User: What surface does this nanobody cover on its target, a BppU N-terminal domain-containing protein?

Target sequence: MSFFVVKNRIHLTRGDSAEFDLTIRDRVTGSVFIPGDGDRLTFTLKRFITDKDPVLTKTLGQGIRQEQDSCVLVFLPEDTRHLSCGRYIYEVKLVRGTGYTDTIIPARDFFLERSVMERGTE

Starting nanobody: QLQLVESGGGLVQAGGSMRLSCAASGTGTIGKAGWHRQAPGKQRELVAKIIDDRTRYDDSVKGRFTISRDNTKNTVYLQMNSLKVEDTAVYYCAASGPDIFQPRYWGQGTQVTVSS

A model of the two together, with the target as the first chain:
């Protein structure tokens, strides 16, 4: 397994497939929140927080899959294969159909690591 | 970090029962878990999911399959009753930790074959 999370910091080996379970909970009741049709959940990846354009974006229906009570953030090899290894910043944000906006995961580190296989022909 | 190992698969006659087990080891505990299956030529599909005490099932298995877990053994189960030939697939356990955002881990799969 070449990916893991520590205090919402992501480590992913470049070119690997990975899935991350995201369970959004009501802070008061602890109940699982299930995004509806008008809701938008967005993962945004940048090299620097000040960059204008994200390096990678994932949304419900395009990189984030809803599985009944939970959402799954999906990385495919092509998402990262052409990115430089190193430190990135990511954020996960919910925008409700009403316009209500909540930052589910505030800006956190995303480390894209070199694969042993990419170097393994040594 | 969770390492998942499925067991309990095999050959069973239609109408029979089988229980799959998914034992988790490593430095974490199971917070969310599910069983998926992949029949030949088809995409992997969610069969059953458990988050906390809530269970969800695919319509094709409701009333026949039951997902459960034993926190003392860090193990998730799928009880499959009234098995049908169309339940034939490789069954995969998926699990992640309890926090809001966690990597999903997969087992290697166990074959279930239902013969008529």
């Amino acid at each position: 397994m070449s990916f893991f999370v520590v205090k919402n910091r992501i480590h992913l080996t470049r070119g690997d497939s990975a899935e991350f379970d995201l369970t959004i909970r009501d802070r008061v009741t602890g109940s699982v929140f299930i995004p509806g049709d008008g809701d938008r959940l967005t993962f945004t990846l940048k090299r620097f927080i000040t960059d204008k354009d994200p390096v990678l974006t994932k949304t419900l229906g395009q990189g984030i899959r809803q599985e009944q009570d939970s959402c799954v953030l999906v990385f495919l090899p092509e998402d990262t294969r052409h990115l430089s290894c190193g430190r990135y910043i990511y954020e996960v944000k919910l925008v409700r159909g009403t316009g209500y906006t909540d930052t589910i995961i505030p800006a956190r580190d995303f480390f894209l690591e070199r694969s042993v296989m990419e170097r393994g022909t040594e | 970090q969770l390492q998942l190992v499925e067991s309990g698969g095999g050959l069973v006659q239609a109408g029979g029962s089988m229980r799959l087990s998914c034992a988790a080891s490593g430095t974490g505990t199971i917070g969310k878990a599910g069983w998926h299956r992949q029949a030949p030529g088809k995409q992997r599909e969610l069969v059953a999911k458990i988050i906390d005490d809530r269970t969800r099932y695919d319509d094709s298995v409701k009333g026949r399959f039951t997902i459960s877990r034993d926190n003392t053994k860090n193990t998730v189960y799928l009880q499959m009753n009234s098995l049908k030939v169309e339940d034939t697939a490789v069954y995969y356990c998926a699990a992640s930790g309890p926090d809001i955002f966690q990597p999903r881990y997969w087992g290697q799969g166990t074959q279930v074959t239902v013969s008529s």

Expert: It covers mostly strands and some adjoining loops. The binder's CDR3 pairs backbone to backbone with target Glu19, Asp21 and Thr23 and reaches a hydrophobic patch around Phe20 and Leu22. CDR2 lies against target Arg25 and the stretch from Glu67 to Ser70. All structures and binding effects here are model predictions, so experiments might show something different.

User: With the start as the reference, what does Asp52 to Glu do? This CDR2 aspartate forms a salt bridge with target Arg25.

Expert: It is predicted to be harmful. The candidate has no reliable pose, so its contacts are unknown. Since the charge is preserved, the extra length may be what suits the site poorly.

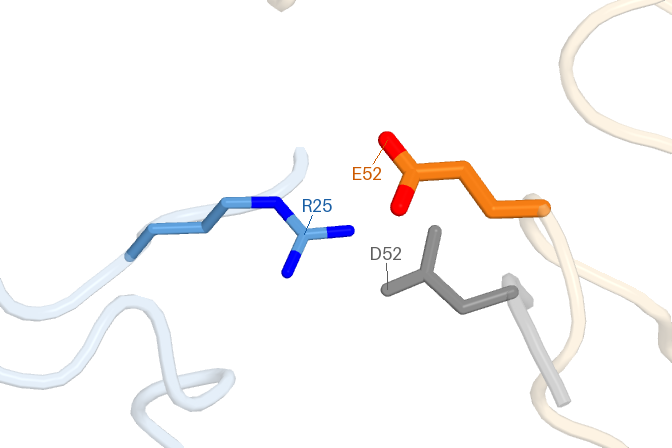
Asp52 to Glu near target Arg25, with the old side chain gray, the new one orange and target residues blue. The close-ups each come from a single predicted structure, whose polar contacts are dashed; the discussion ignores those that don't recur across predictions.

User: What about Ile100 to Asp, Gln102 to Ile and Arg104 to Leu? All three CDR3 residues pair with the target backbone. Ile100 also touches target Leu22 and Ile104, while Arg104 forms salt bridges with Glu19, Asp21 and Glu67.

Expert: Predicted affinity is much lower, and the binder cannot be placed with confidence. Putting a charge beside hydrophobic residues and removing one from an acidic patch could both hurt, but their effects are not separated.

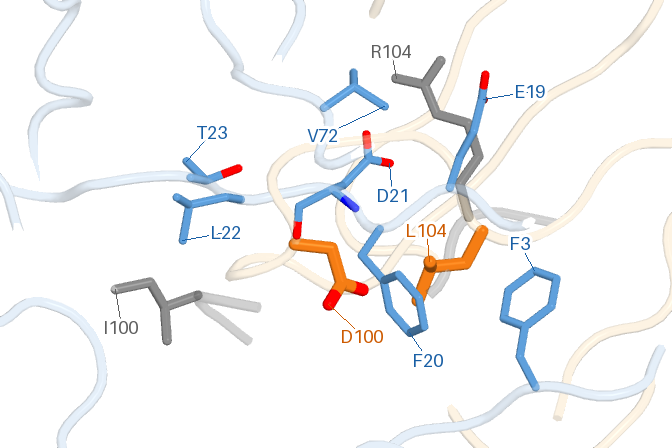
Arg104 to Leu and Ile100 to Asp, overlaid on the reference pose near target Glu19, Asp21 and Leu22.

User: And Ile100 to Leu alone, at that contact with target Leu22 and Ile104?

Expert: This is predicted to be harmless but no improvement, so the reference stays. Leucine still touches target Leu22, but loses Ile104 and the backbone hydrogen bond to Thr23. Binder Ile51 also loses contact with target Asp69. A similar hydrophobic side chain seems adequate, though the contacts do not explain why these losses cost so little.

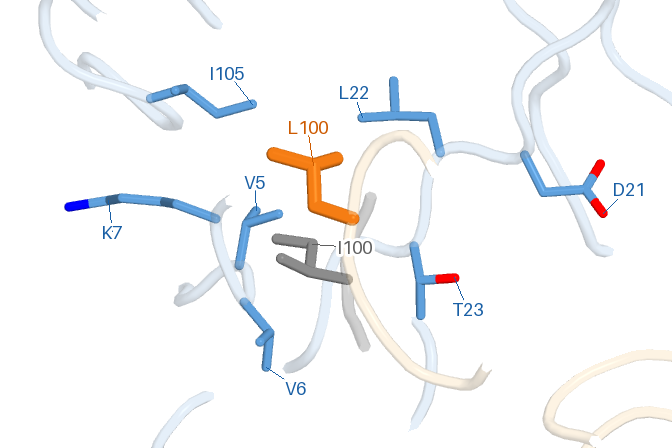
Ile100 to Leu with target Leu22, Thr23 and Ile105.

User: How does Arg104 to Trp fare? Besides its salt bridges, the arginine rests against target Val72 and lies near the like charge of target Arg65.

Expert: The modelled interaction gets much weaker, with no dependable pose. Any relief from repulsion is probably outweighed by placing a bulky, neutral ring among the target's carboxylates.

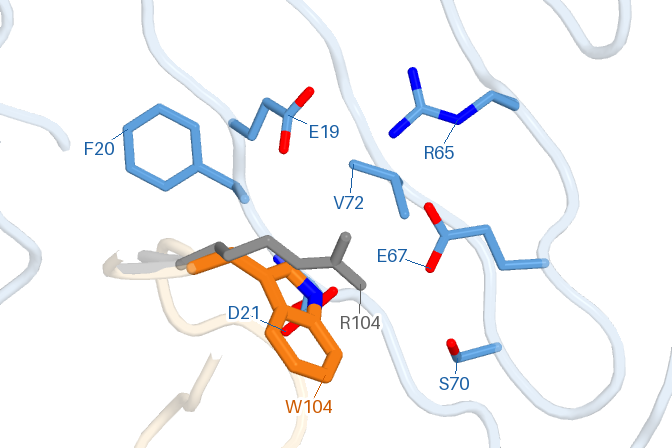
Arg104 to Trp, overlaid on the reference pose near target Glu19, Asp21, Arg65 and Glu67.

User: Pro103 in CDR3 nestles against target Phe3, Val5 and Phe20. What happens with Pro103 to Leu?

Expert: It is predicted to weaken binding. Leucine keeps only Phe20. Binder Ile100 trades target Ile104 for Thr23, and hydrogen bonds from binder Lys32 to target Thr23 and binder Trp106 to target Glu19 disappear. Proline's compact ring may both fit the patch and hold the loop in shape.

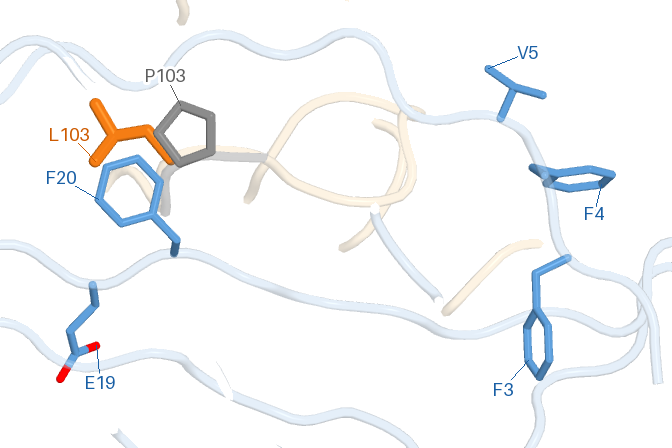
Pro103 to Leu with target Phe3, Val5 and Phe20.

User: Consider Lys32 to Asn, Gln102 to Arg and Arg104 to Tyr. Lys32 in CDR1 touches target Asp21 and hydrogen-bonds to Thr23, Gln102 pairs with the backbone of target Asp21, and Arg104 faces the acidic patch.

Expert: The combination is computed to be unfavorable, and its placement is uncertain. Losing the Arg104 salt bridges is a plausible cause, which an arginine at position 102 apparently does not offset, but no single edit can be blamed.

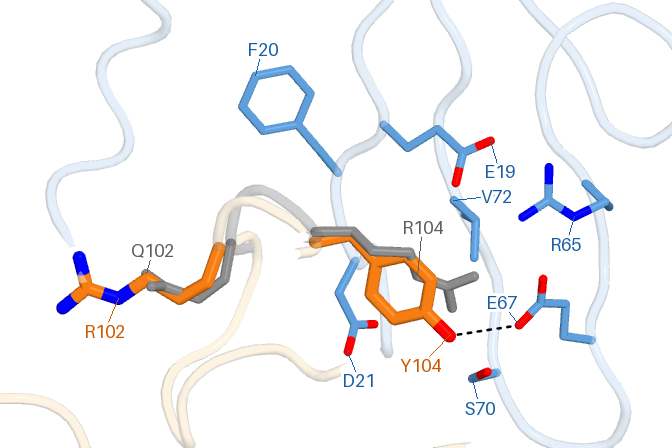
Arg104 to Tyr and Gln102 to Arg with target Glu19, Asp21 and Glu67.

User: Ser96 in CDR3 sits against target Asp21 and hydrogen-bonds to it. What does Ser96 to Thr do?

Expert: It is predicted to be very harmful, and no trustworthy pose emerges. Threonine retains a hydroxyl, so its added methyl group may crowd the site or turn that hydroxyl away from the aspartate.

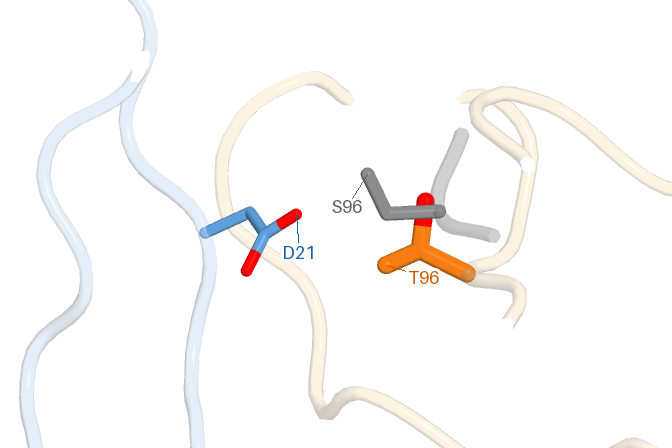
Ser96 to Thr beside target Asp21.

User: What about Asp52 to Trp, Tyr57 to Ala and Pro103 to Phe? Asp52 pairs with target Arg25, Tyr57 in CDR2 grazes target Gln68, and Pro103 meets target Phe3, Val5 and Phe20.

Expert: Predicted affinity is far lower. Without a reliable pose, the lost salt bridge and the bulk replacing proline are only suspects, and the alanine's share is unknown.

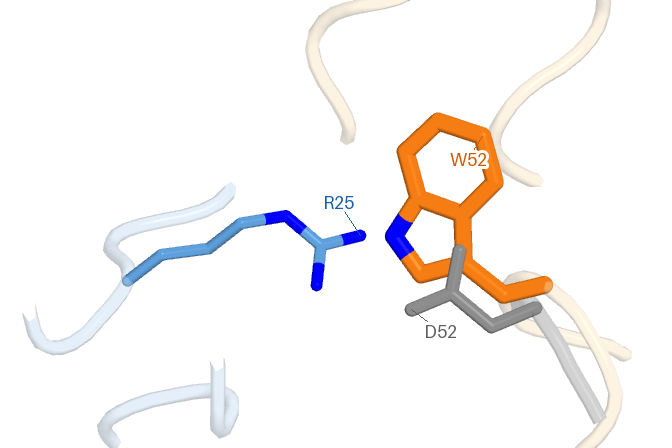
Asp52 to Trp, overlaid on the reference pose near target Arg25.

User: Arg56 in CDR2 lies against target Gln68 and forms a salt bridge with Asp69. How does Arg56 to Gln compare?

Expert: The modelled interaction gets weaker. Glutamine still touches Gln68 and now hydrogen-bonds to Asp69. That neutral bond probably supplies less attraction than the salt bridge, with no new packing to compensate.

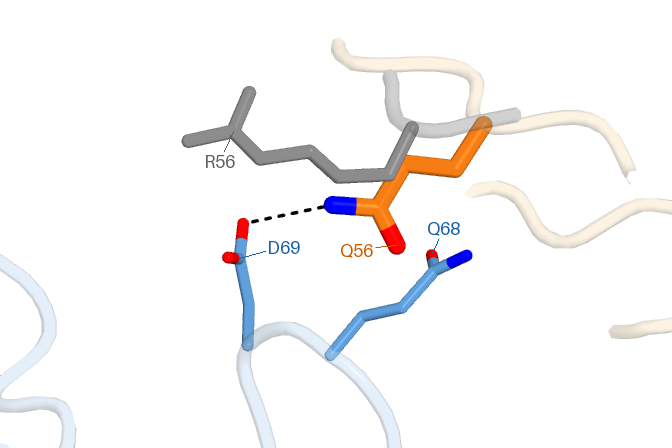
Arg56 to Gln with target Gln68 and Asp69.

User: Take Ile100 to Tyr, Pro103 to Trp and Arg104 to Leu together. The isoleucine and proline contact the target's hydrophobic patch, and the arginine its acidic one.

Expert: This candidate is computed to be strongly unfavorable, and its contacts cannot be assigned. The large rings may not fit, while leucine cannot replace the salt bridges.

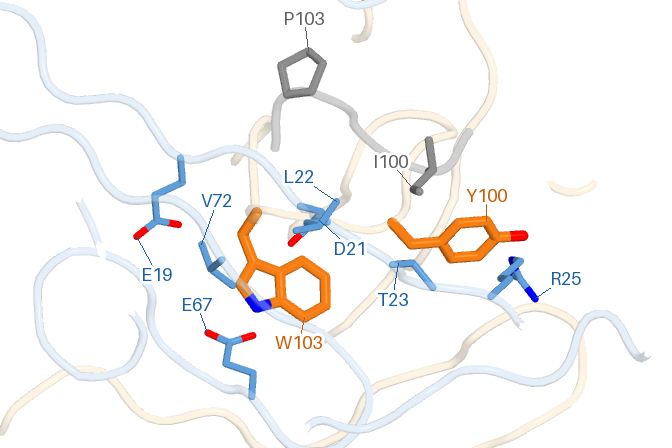
Ile100 to Tyr and Pro103 to Trp, overlaid on the reference pose near target Glu19, Asp21, Leu22 and Thr23.

User: What does Pro103 to Phe do by itself, where proline meets target Phe3, Val5 and Phe20?

Expert: It is predicted to weaken binding greatly, leaving no convincing pose. This edit could therefore account for the earlier combination containing it. Together with the leucine result, it suggests that size or backbone shape matters more here than hydrophobicity.

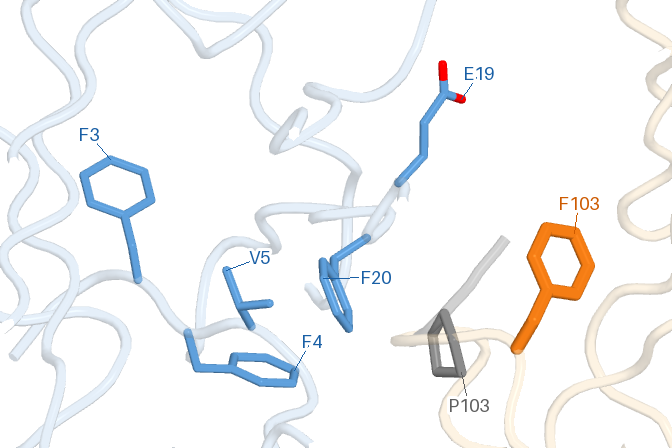
Pro103 to Phe with target Phe3, Val5 and Phe20.

User: And Phe101 to Asp? This CDR3 ring sits among target Val5, Ile10, Phe20, Leu22, Leu73 and Ile105.

Expert: Predicted affinity is much lower, so the start remains the reference. The pose is unresolved, but a carboxylate would probably fill this hydrophobic pocket poorly and pay heavily for shedding its water.

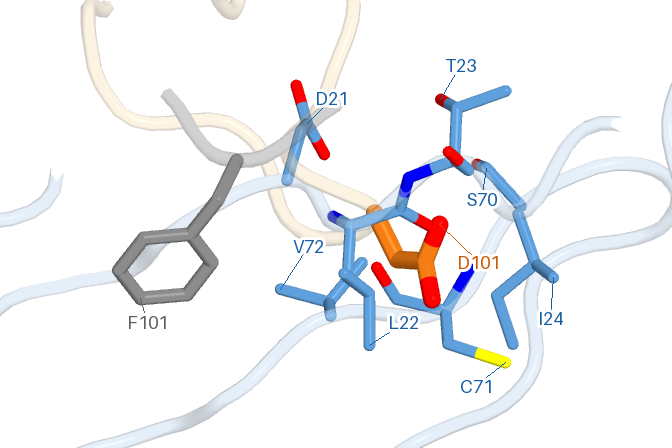
Phe101 to Asp, overlaid on the reference pose near target Asp21, Leu22 and Val72.

User: What about Lys32 to Leu, where lysine touches target Asp21 and Thr23 and hydrogen-bonds to the latter?

Expert: It is predicted to be helpful, and this candidate becomes the reference. Leucine keeps the Asp21 contact and gives up Thr23. The contacts alone do not explain the gain, though leucine may be easier to bury than a flexible, charged lysine.

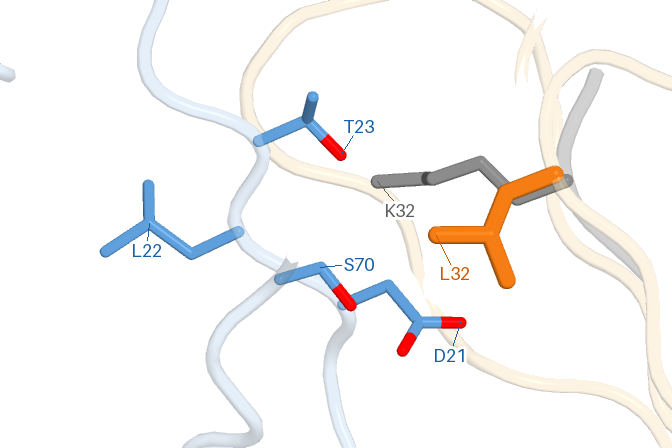
Lys32 to Leu with target Asp21 and Thr23.

User: On that reference, what do Thr29 to Ile, Arg56 to Tyr and Phe101 to Ile do? Thr29 in CDR1 has no consistent target contact, Arg56 meets target Gln68 and Asp69, and Phe101 occupies the hydrophobic pocket.

Expert: The modelled interaction gets much stronger, and all three edits join Leu32 in the new reference. Ile29 still has no lasting contact. Tyr56 rests on target Gln68 without the Asp69 salt bridge. Ile101 keeps target Ile10, Phe20, Leu22 and Ile105, adds Asn8, and loses Val5 and Leu73.

Elsewhere, binder Ile51 gains target Val32 and binder Ile100 gains target Ile105, while binder Leu46 and Lys49 lose packing against target Gln68 and Glu67, respectively. A smaller pocket residue may let the loops settle better, but no edit can be credited individually.

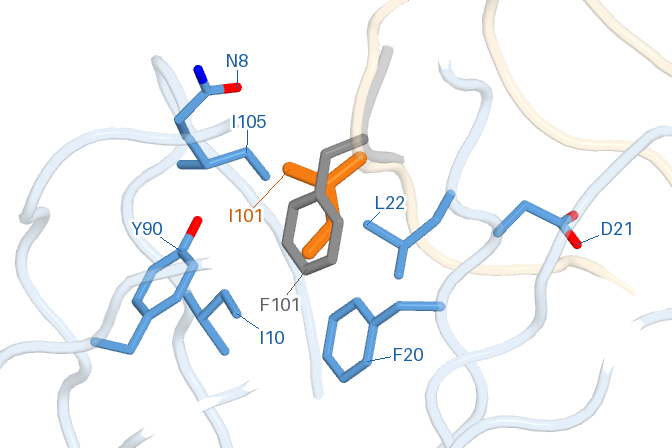
Phe101 to Ile with target Asn8, Ile10, Phe20, Leu22 and Ile105.

User: How about Leu32 to Ala, Ser96 to Thr and Asp99 to Glu? Leu32 and Ser96 both contact target Asp21, and Asp99 in CDR3 brushes target Thr23.

Expert: They are predicted to be very harmful together, so the reference stays. Ala32 and Glu99 make no stable target contact, and Thr96 touches Asp21 without the hydrogen bond. Binder Arg104 loses its backbone bond and packing with target Glu19, and binder Leu46 loses target Glu67. Threonine is a likely contributor, given its effect alone.

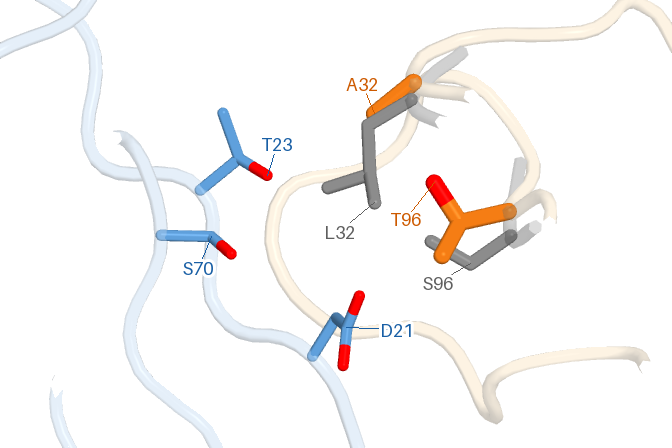
Ser96 to Thr and Leu32 to Ala with target Asp21, Thr23 and Ser70.

User: What does Asp99 to Gly do, given the aspartate's marginal contact with target Thr23?

Expert: It is predicted to strengthen binding and is carried into the reference. Glycine also only skims Thr23, so no new contact explains the result. It may ease the loop's turn or remove an unfavorable negative charge near an acidic surface.

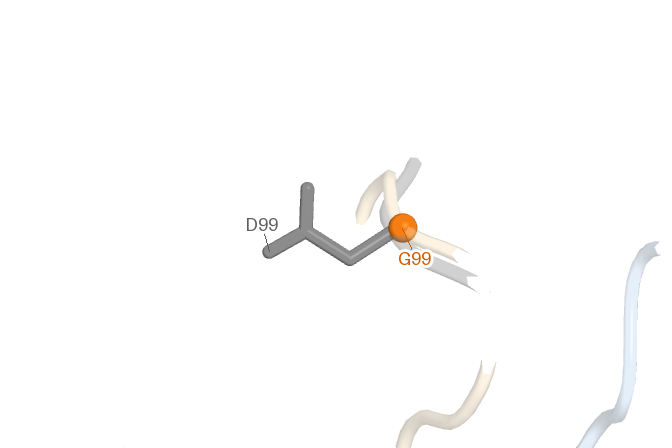
Asp99 to Gly, with no target residue close enough to be drawn.

User: Which design is best overall?

Expert: The one combining Thr29 to Ile, Lys32 to Leu, Arg56 to Tyr, Asp99 to Gly and Phe101 to Ile. Its predicted affinity is far higher than the start's, and its interface is modelled with confidence.

Final sequence: QLQLVESGGGLVQAGGSMRLSCAASGTGIIGLAGWHRQAPGKQRELVAKIIDDRTYYDDSVKGRFTISRDNTKNTVYLQMNSLKVEDTAVYYCAASGPGIIQPRYWGQGTQVTVSS

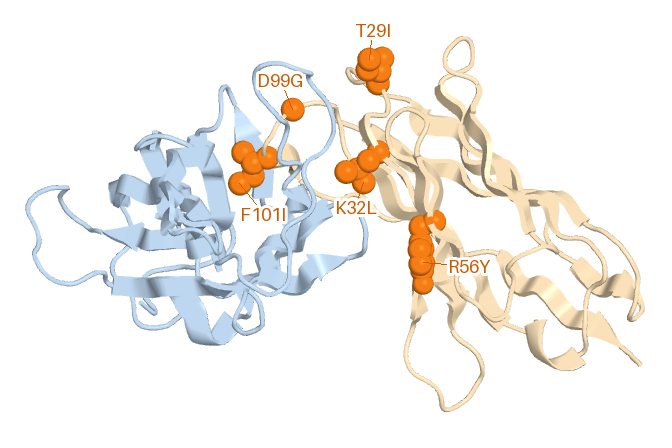
The final complex, with the target pale blue, the binder pale orange and side chains that differ from the start as orange spheres.

User: What does this target want from a binder?

Expert: The predictions favor a CDR3 whose positions 100, 102 and 104 pair with the backbone of target Thr23, Asp21 and Glu19. For the hydrophobic patch, they favor binder isoleucine or leucine at 100, proline at 103, and a nonpolar residue at 101, isoleucine in the best design. For the charged surface, they favor binder Ser96 against target Asp21, Arg104 against target Asp21 and Glu67, and Asp52 against target Arg25.

Around that core, binder Leu32 and Gly99 are each computed to be favorable, whereas Ile29, Tyr56 and Ile101 are supported only as a group. The predictions argue against a negative charge at binder position 101, larger residues at 103, a neutral replacement for Arg104 and glutamine at 56, and even against the small additions of threonine at 96 or glutamate at 52.